# Stepwise substitutions in a nanobody against an AsnC/Lrp family protein

The target is a transcription regulator AsnC/Lrp ligand binding domain-containing protein from unclassified Thermoplasmata.

Target sequence: MVFAYVLISTKNSYEHEVAGKLSRLDEVVDVEPLLVEETALADPFFEDYALIVKIKADNSKILKKIVDDKIHTIYGVEKTKVASRPKF

Starting nanobody, numbered sequentially: EVQLVESGGGLVQTGDSLRLSCAASGSNVNLDRTAWFRQAPGKQRELVARVIIKDVTDYADFAKVRFTISRDTAKQTVYLQMSSLRPEDTAVYYCAVGQNGRAYWGQGTQVTVSS

Predicted starting complex, target first:
């Protein structure tokens, strides 16, 4: 069992719809909005991403399939990036 | 107002390790949204590593294996541990903190990697 965080950018005004569809996936542990302050252009840390989602999978191969086949295919999703914590 | 001061840069050789420090000062500094960027001469500033929400980290592809971002919140300090340095890593390294809808930047520290 592995966990990962995925950063998700959405089409304008699709943040809530995408968050709802993500939350219905069995593999999704949690969905949170990222803070998009007054302007996304003024925040270089989150300029492209609106949501962060925690997912679970049996192994890293299945994790990649979940991202590619179940998450990236949701209408309104533009970009996905697996955020990782470096191992020591 | 948040102030950031980078340190730890210098001239090193290919294959060396180097740790950069970023000391943050000011009232109510929050290091939950912090990053390292770098800029080589004639190039655009690019992300090296960032912290997103507590302990979630994100790295540029070139940094995923060789660099580690970390924080010491008691000291209000952000670190970038760099290993297996290459001449292509030569750049001014900047730390940044995202807070209250704006980014605060340090003045940068030069890292030069010789062959």
């Amino acid at each position: 069992m592995v966990f990962a965080y995925v950063l998700i950018s959405t089409k304008n005004s699709y943040e809530h719809e995408v968050a709802g569809k993500l939350s219905r996936l069995d593999e999704v542990v949690d969905v949170e909005p990222l803070l998009v302050e007054e302007t996304a252009l003024a925040d270089p840390f989150f300029e492209d991403y609106a949501l962060i989602v925690k997912i679970k999978a049996d192994n890293s191969k299945i994790l990649k399939k979940i991202v590619d086949d179940k998450i990236h295919t949701i209408y309104g999703v533009e970009k996905t990036k697996v955020a990782s914590r470096p191992k020591f | 107002e948040v102030q950031l001061v980078e340190s730890g840069g210098g001239l090193v050789q290919t294959g060396d390790s180097l740790r950069l420090s970023c000391a943050a000062s000011g009232s109510n500094v929050n290091l939950d949204r912090t990053a390292w960027f770098r800029q080589a001469p004639g190039k655009q500033r690019e992300l090296v590593a960032r912290v997103i929400i507590k302990d979630v980290t994100d790295y540029a592809d070139f940094a995923k294996v060789r660099f580690t971002i970390s924080r010491d919140t008691a000291k209000q300090t952000v670190y970038l541990q760099m290993s297996s340095l290459r001449p292509e890593d030569t750049a001014v390294y900047y730390c940044a903190v995202g807070q209250n809808g704006r980014a605060y930047w340090g003045q940068g520290t030069q890292v030069t990697v010789s062959s």

All structures and binding outcomes here are computed predictions, so experiments could tell a different story.

## Step 1: Val56Tyr + Gly98Trp + Ala103Thr

Val56Tyr + Gly98Trp + Ala103Thr is predicted to improve binding greatly over the starting design, which has no reliable docked position. In CDR2, Tyr56 now lies across two target segments, Phe3, Ala4 and Tyr5 on one and Ala83, Ser84 and Arg85 on the other. In CDR3, Trp98 and Thr103 both hydrogen-bond to target Asp43 and rest against target Phe45, with Trp98 also reaching its neighbor Phe46.

The larger side chains plausibly provide two anchors, one on the target's strands and one on its aromatic loop, though their contributions cannot be separated. This design becomes the template, the best so far and the basis for further substitutions.

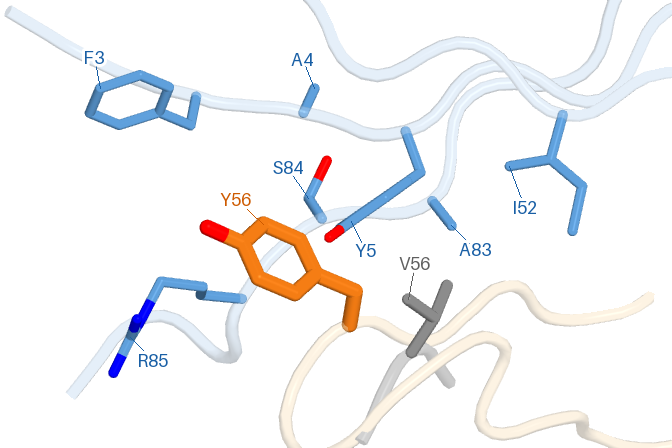
Val56Tyr, with the old side chain in gray, the new one in orange, and target residues including Phe3, Tyr5, Ala83 and Arg85 in blue. Throughout, dashed lines are the polar contacts of just the one model drawn; the description keeps to bonds found in a majority of the models.

## Step 2: Asp55Glu + Tyr56Ser + Val97Leu

Asp55Glu + Tyr56Ser + Val97Leu scores far below the template. Of the broad target patch under Tyr56, serine reaches only Tyr5. Glu55 keeps the negative charge but loses the salt bridge to target Arg85, and Leu97 makes no lasting contact. Binder Ile52 and Asp58 also come off target Ala83. A loosened CDR2 is the likely cause, and the template is unchanged.

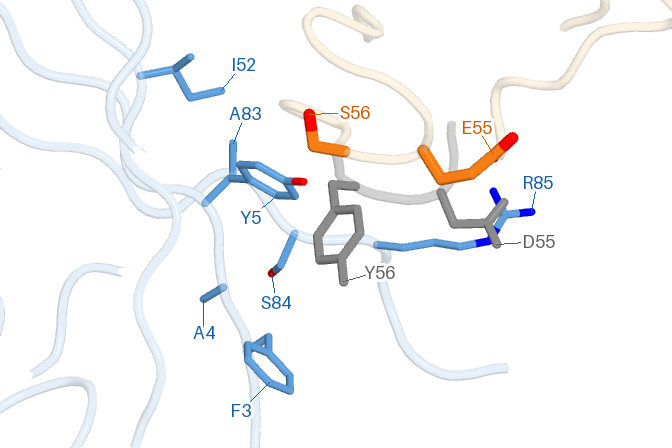
Tyr56Ser and Asp55Glu beside target Phe3, Tyr5, Ala83 and Arg85.

## Step 3: Tyr56Leu + Val97Gly

Tyr56Leu + Val97Gly underperforms badly in silico and is dropped. No convincing complex forms. Leucine is hydrophobic but lacks the flat ring that spans the target's strands. Val97 only grazes target Phe45, yet glycine there could make the base of CDR3 more flexible, right beside Trp98.

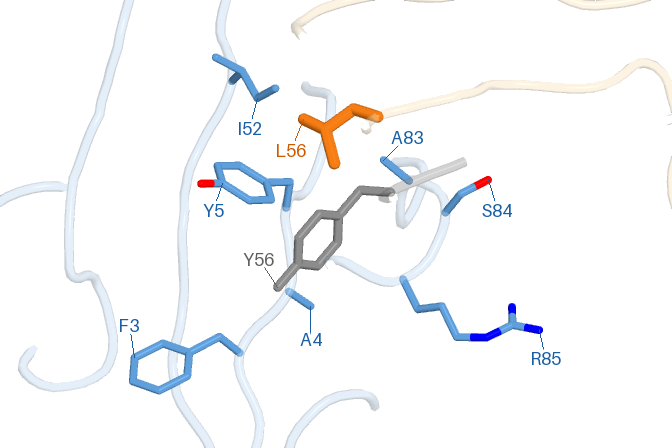
Tyr56Leu near target Phe3, Tyr5, Ala83 and Ser84.

## Step 4: Arg33Tyr + Tyr56Arg

Arg33Tyr + Tyr56Arg is predicted to impair binding severely, leaving the nanobody's placement uncertain. In the template, CDR1 residue Arg33 forms a salt bridge with target Glu32 and leans on target Phe45 and Phe46. Tyrosine cannot supply that charge, while Arg56 would bring a positive charge close to target Arg85. Either could hurt, and neither is kept.

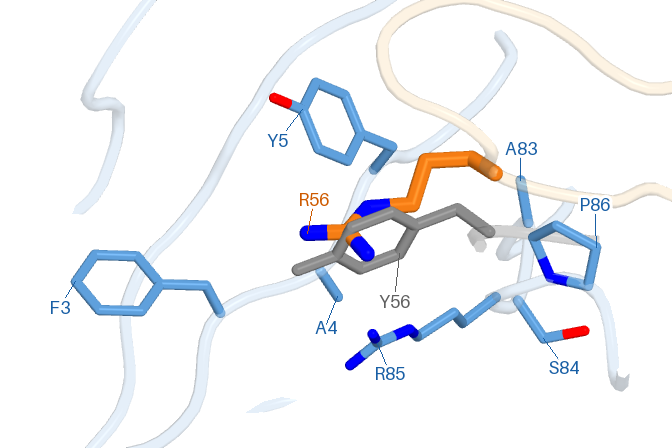
Tyr56Arg with target Phe3, Tyr5, Arg85 and Pro86.

## Step 5: Tyr56Ile + Thr103His

With Tyr56Ile + Thr103His, the design scores far below the template and has no dependable binding mode. Branched isoleucine is probably a poor stand-in for a ring lying across the target's strands. Histidine may also be too bulky to reproduce the hydrogen bond from Thr103 to target Asp43. The template stays.

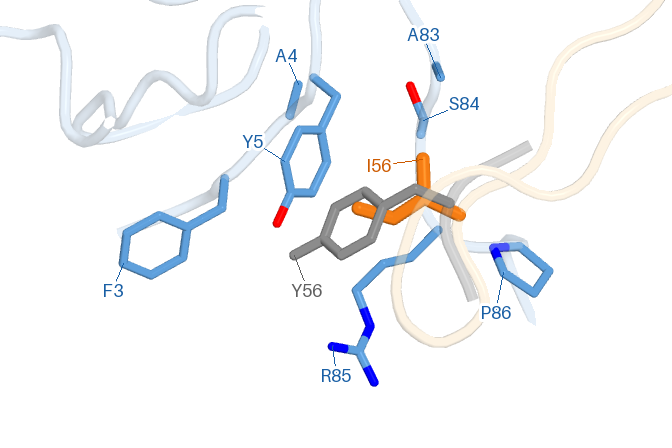
Tyr56Ile laid onto the template's pose, near target Phe3, Tyr5 and Arg85.

## Step 6: Thr34Ser + Tyr56Val + Asp58Glu

Thr34Ser + Tyr56Val + Asp58Glu underperforms by a wide margin in silico and is discarded. Position 56 returns to its starting residue, and docking is again unreliable despite Trp98 and Thr103. Lengthening Asp58 could additionally disturb its salt bridge with target Lys81 and its fit against Ala83. Thr34 has little direct contact to lose, only brushing target Phe45.

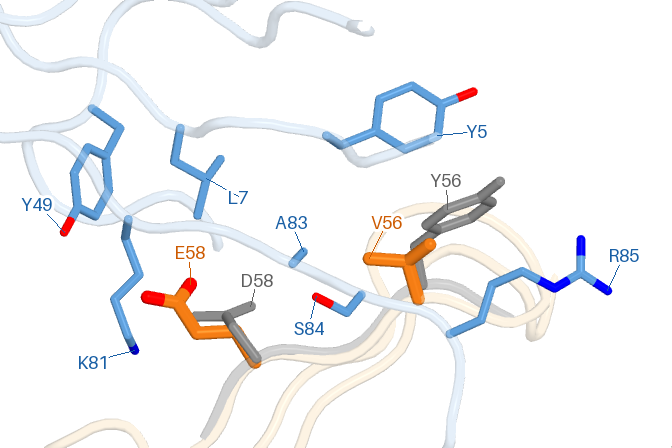
Tyr56Val and Asp58Glu overlaid on the template's pose, with target Tyr5, Leu7, Lys81 and Ala83.

## Step 7: Ile53Phe + Asp58Leu + Val97Ile

Ile53Phe + Asp58Leu + Val97Ile scores far below the template, which is retained. No well-defined complex emerges even with Tyr56 present. Leu58 cannot pair with target Lys81, and phenylalanine may crowd target Tyr5 where Ile53 fits. Val97Ile looks like the mildest change, but its effect is not isolated.

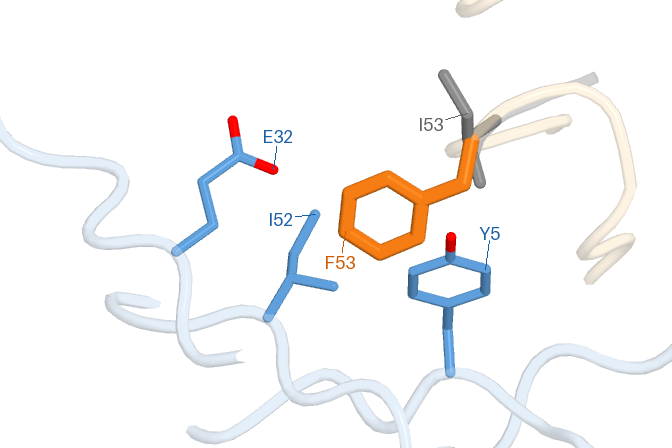
Ile53Phe placed on the template's pose, near target Tyr5, Glu32 and Ile52.

## Step 8: Ile52Asn + Tyr56Leu + Trp98Ile

Ile52Asn + Tyr56Leu + Trp98Ile is predicted to impair binding sharply, with no credible docking, and is set aside. Binder Ile52 sits against target Leu7, Ile52 and Ala83, a nonpolar patch that should suit asparagine poorly. The other substitutions remove both proposed aromatic anchors, along with the tryptophan's hydrogen bond to target Asp43.

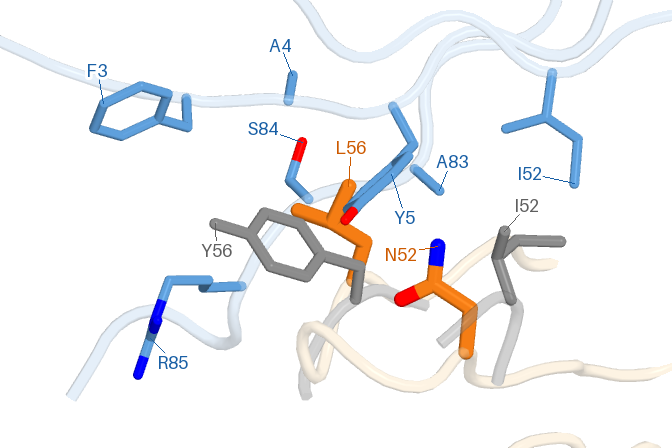
Tyr56Leu and Ile52Asn superimposed on the template's pose, with target Phe3, Tyr5, Ile52 and Ala83.

## Step 9: Ile52Arg + Tyr56Phe

Ile52Arg + Tyr56Phe heavily underperforms the template in silico and is not adopted. Its position on the target is unresolved. Phenylalanine keeps the ring and loses only a hydroxyl, so the likelier culprit is the long, charged arginine facing the nonpolar patch around target Leu7. A role for the hydroxyl cannot be excluded.

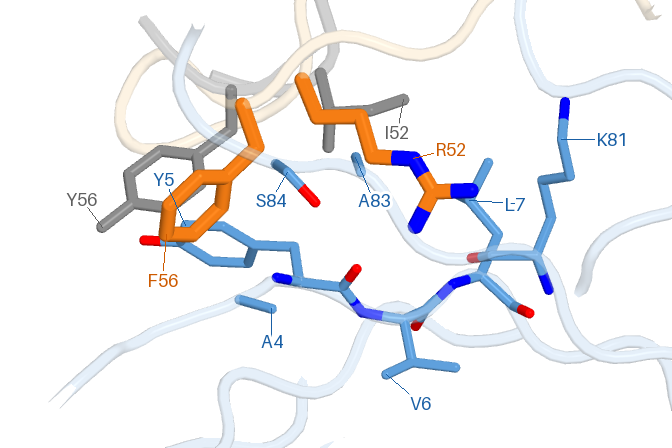
Tyr56Phe and Ile52Arg laid onto the template's pose, near target Tyr5, Leu7, Lys81 and Ala83.

## Step 10: Arg33Tyr + Tyr56Trp

Arg33Tyr + Tyr56Trp scores about level with the template, which stays in place. Trp56 covers the same target residues as tyrosine, supporting the idea that this site suits a broad aromatic face. Tyr33 loses the salt bridge to target Glu32 but still meets Phe45 and Phe46.

That salt bridge therefore seems dispensable here, which points toward Tyr56Arg as the main problem in step 4. A gain from one substitution could, however, be masking a loss from the other.

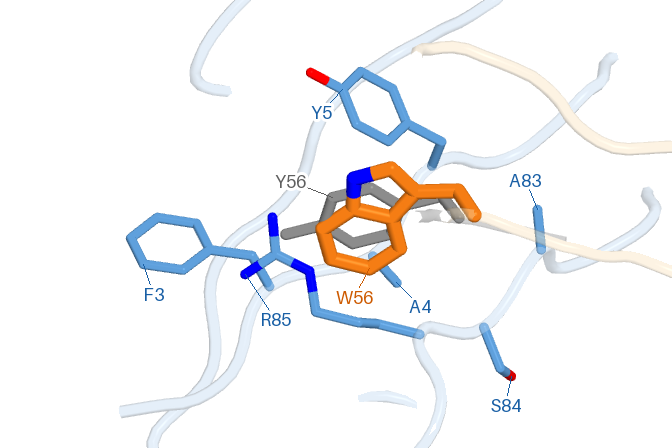
Tyr56Trp against target Phe3, Ala4, Tyr5, Ala83, Ser84 and Arg85.

## Step 11: Thr34Tyr + Ile52Leu

Thr34Tyr + Ile52Leu is predicted to impair binding, and the template is kept. Binder Leu52 leaves target Ala83 and extends toward target Leu34, Phe45 and Phe46, while Tyr34 still only skims Phe45. Meanwhile, binder Arg33 loses its packing against target Phe46, and binder Arg50 its packing against Phe45. The leucine's new contacts may come at its neighbors' expense, or the bulky Tyr34 may shift the binder's loops.

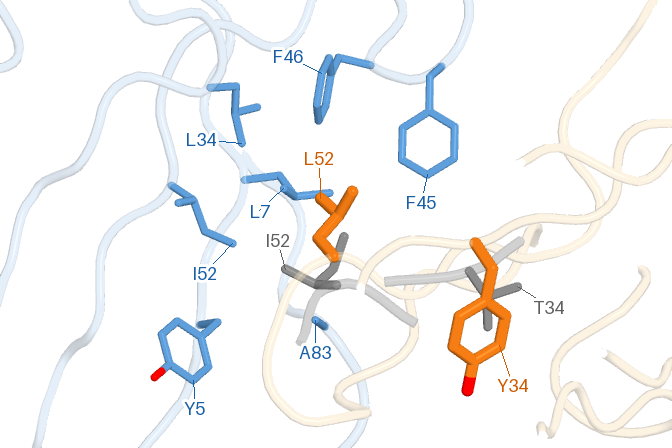
Ile52Leu and Thr34Tyr with target Leu7, Leu34, Phe45, Phe46 and Ala83.

## Step 12: Arg50Asp + Tyr59His

Arg50Asp + Tyr59His scores far below the template, yields no trustworthy complex and is dropped. Arg50 has three roles: it lies against target Phe45, hydrogen-bonds to that residue's backbone and forms a salt bridge with target Glu47. Short, negative aspartate would probably lose all of these and repel Glu47. Tyr59 bonds to target Lys81 through its own backbone, which histidine could in principle also do.

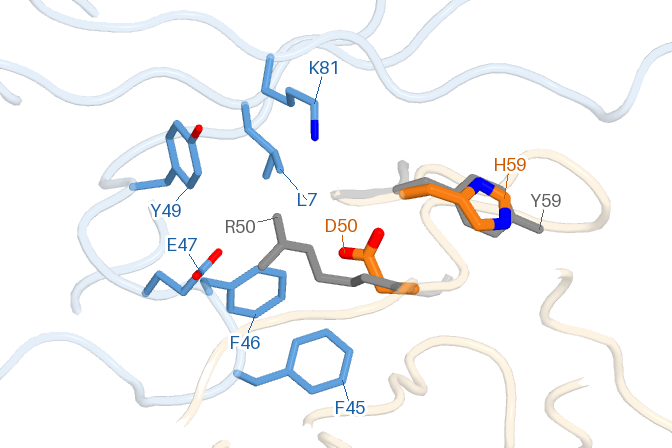
Arg50Asp and Tyr59His overlaid on the template's pose, near target Phe45, Glu47 and Lys81.

## Step 13: Asp55Phe + Arg102Phe

For Asp55Phe + Arg102Phe, the prediction is greatly impaired binding with no settled docking, so the template stands. Phe55 cannot replace the salt bridge from Asp55 to target Arg85. Arg102 hardly meets target Asp43, but its charge may help attract that acidic loop from a distance.

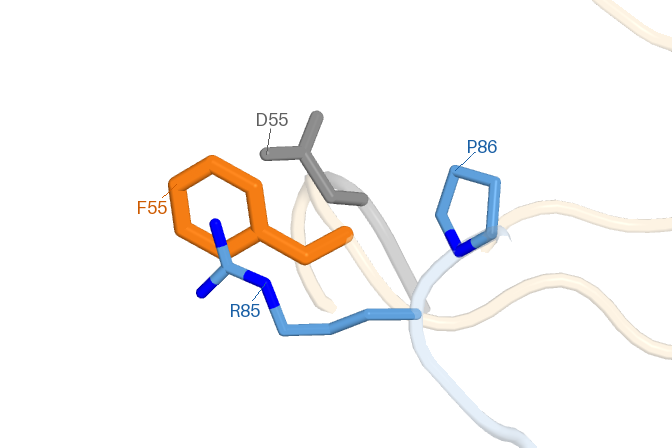
Asp55Phe placed on the template's pose, beside target Arg85 and Pro86.

## Step 14: Ala35Gly + Gly101Lys

Ala35Gly + Gly101Lys outperforms the template in silico. Removing the methyl group at position 35 reduces its contact with target Phe45 to a graze, and Lys101 lightly touches target Glu37 as well as Asp43. Binder Thr57 loses a hydrogen bond to the backbone of target Ser84.

These contacts do not clearly explain the gain. Glycine may give Phe45 room to settle, or lysine may complement the nearby negative charges. Both substitutions enter the template.

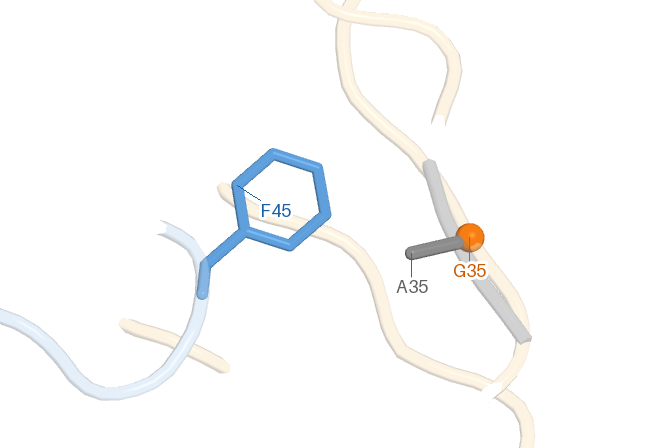
Ala35Gly next to target Phe45.

## Step 15: Val51Leu + Ile53Met

Val51Leu + Ile53Met leaves predicted binding essentially unchanged and is not carried forward. Met53 rests on target Tyr5 as isoleucine does, and position 51 remains at the fringe of target Phe45. Binder Thr57 regains its hydrogen bond to target Ser84 while Asp58 slips off target Ala83, changes that may offset each other.

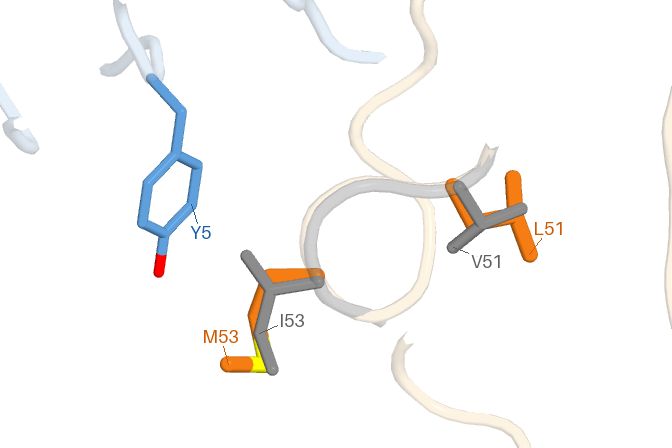
Ile53Met and Val51Leu with target Tyr5.

## Step 16: Arg50Asn + Ile53Val + Thr103Asp

Arg50Asn + Ile53Val + Thr103Asp underperforms severely in silico, with no reliable complex, and is discarded. Asn50 gives up the salt bridge to target Glu47, and Asp103 would put a negative charge where threonine hydrogen-bonds to target Asp43. Both seem poorly matched to an acidic loop, and are likelier causes than the modest trimming at position 53.

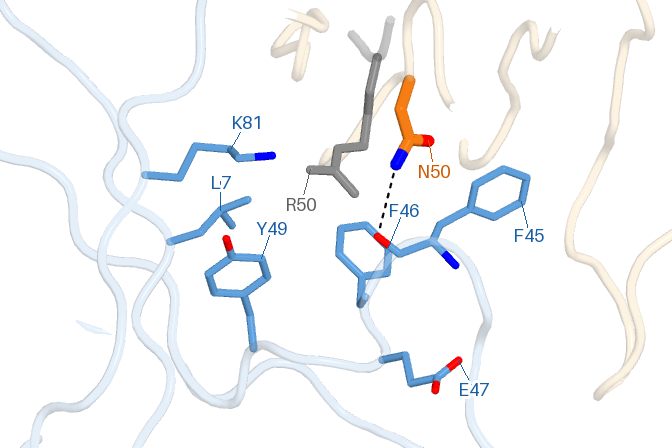
Arg50Asn near target Phe45, Phe46, Glu47 and Lys81.

## Step 17: Val51Tyr + Ile52Val + Ile53Thr

Val51Tyr + Ile52Val + Ile53Thr scores above the template and replaces it. Binder Val52 keeps target Leu7 and Ala83 and picks up target Ile52, a contact missing from the step 14 template. Thr53 still sits on target Tyr5, and Tyr51 stays marginal to target Phe45. Smaller beta-branched side chains may let CDR2 seat more snugly, but the contacts change little and no single substitution can be credited.

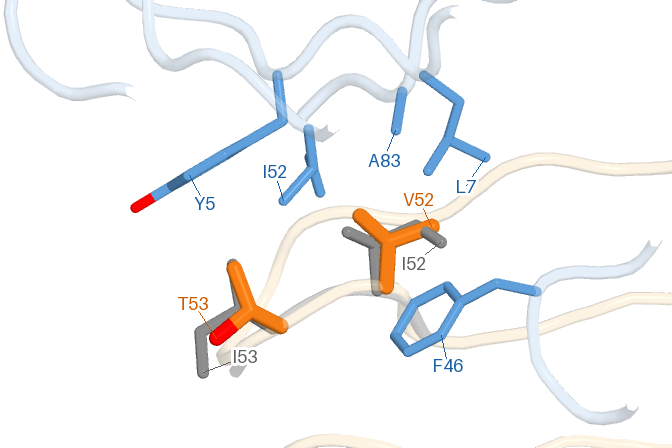
Ile52Val and Ile53Thr with target Tyr5, Leu7, Ile52 and Ala83.

## What the predictions favor

The best design overall comes from step 17 and scores far above the start. It carries Ala35Gly + Val51Tyr + Ile52Val + Ile53Thr + Val56Tyr + Gly98Trp + Gly101Lys + Ala103Thr.

Final sequence: EVQLVESGGGLVQTGDSLRLSCAASGSNVNLDRTGWFRQAPGKQRELVARYVTKDYTDYADFAKVRFTISRDTAKQTVYLQMSSLRPEDTAVYYCAVWQNKRTYWGQGTQVTVSS

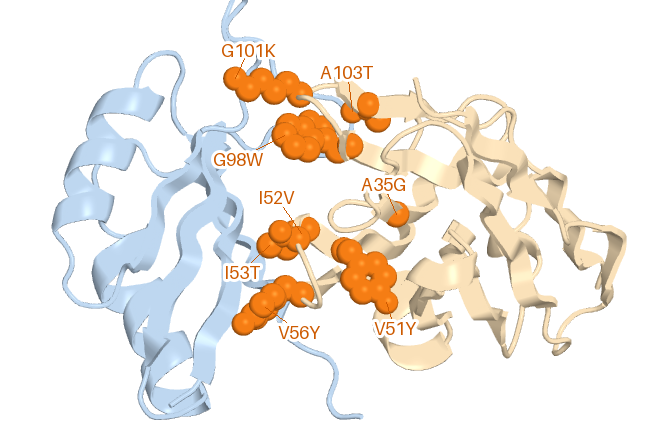
The final complex, with the target in pale blue, the binder in pale orange and side chains that differ from the start as orange spheres.

On the target's strands, the predictions favor a large aromatic at binder position 56, tyrosine or apparently tryptophan, and a compact hydrophobe at 52, valine or isoleucine. Position 53 accommodates isoleucine, methionine or threonine against target Tyr5. Alongside these, binder Thr57 pairs backbone to backbone with target Ser84, while Asp58 and the Tyr59 backbone hold target Lys81.

On the target's loop, they favor surrounding Phe45 with binder Arg33, Phe37, Arg50, Ala96, Trp98 and Thr103. The neighboring acids are best served by a positive residue at binder position 50 for target Glu47, and hydrogen-bond donors at 98 and 103 for target Asp43.

Since the substitutions come in groups, the cautions are inferences. The predictions argue against small, aliphatic or charged residues at binder position 56, polar or charged ones at 52, negative charge facing the acidic loop, and giving up the salt bridges of Arg50, Asp55 or Asp58.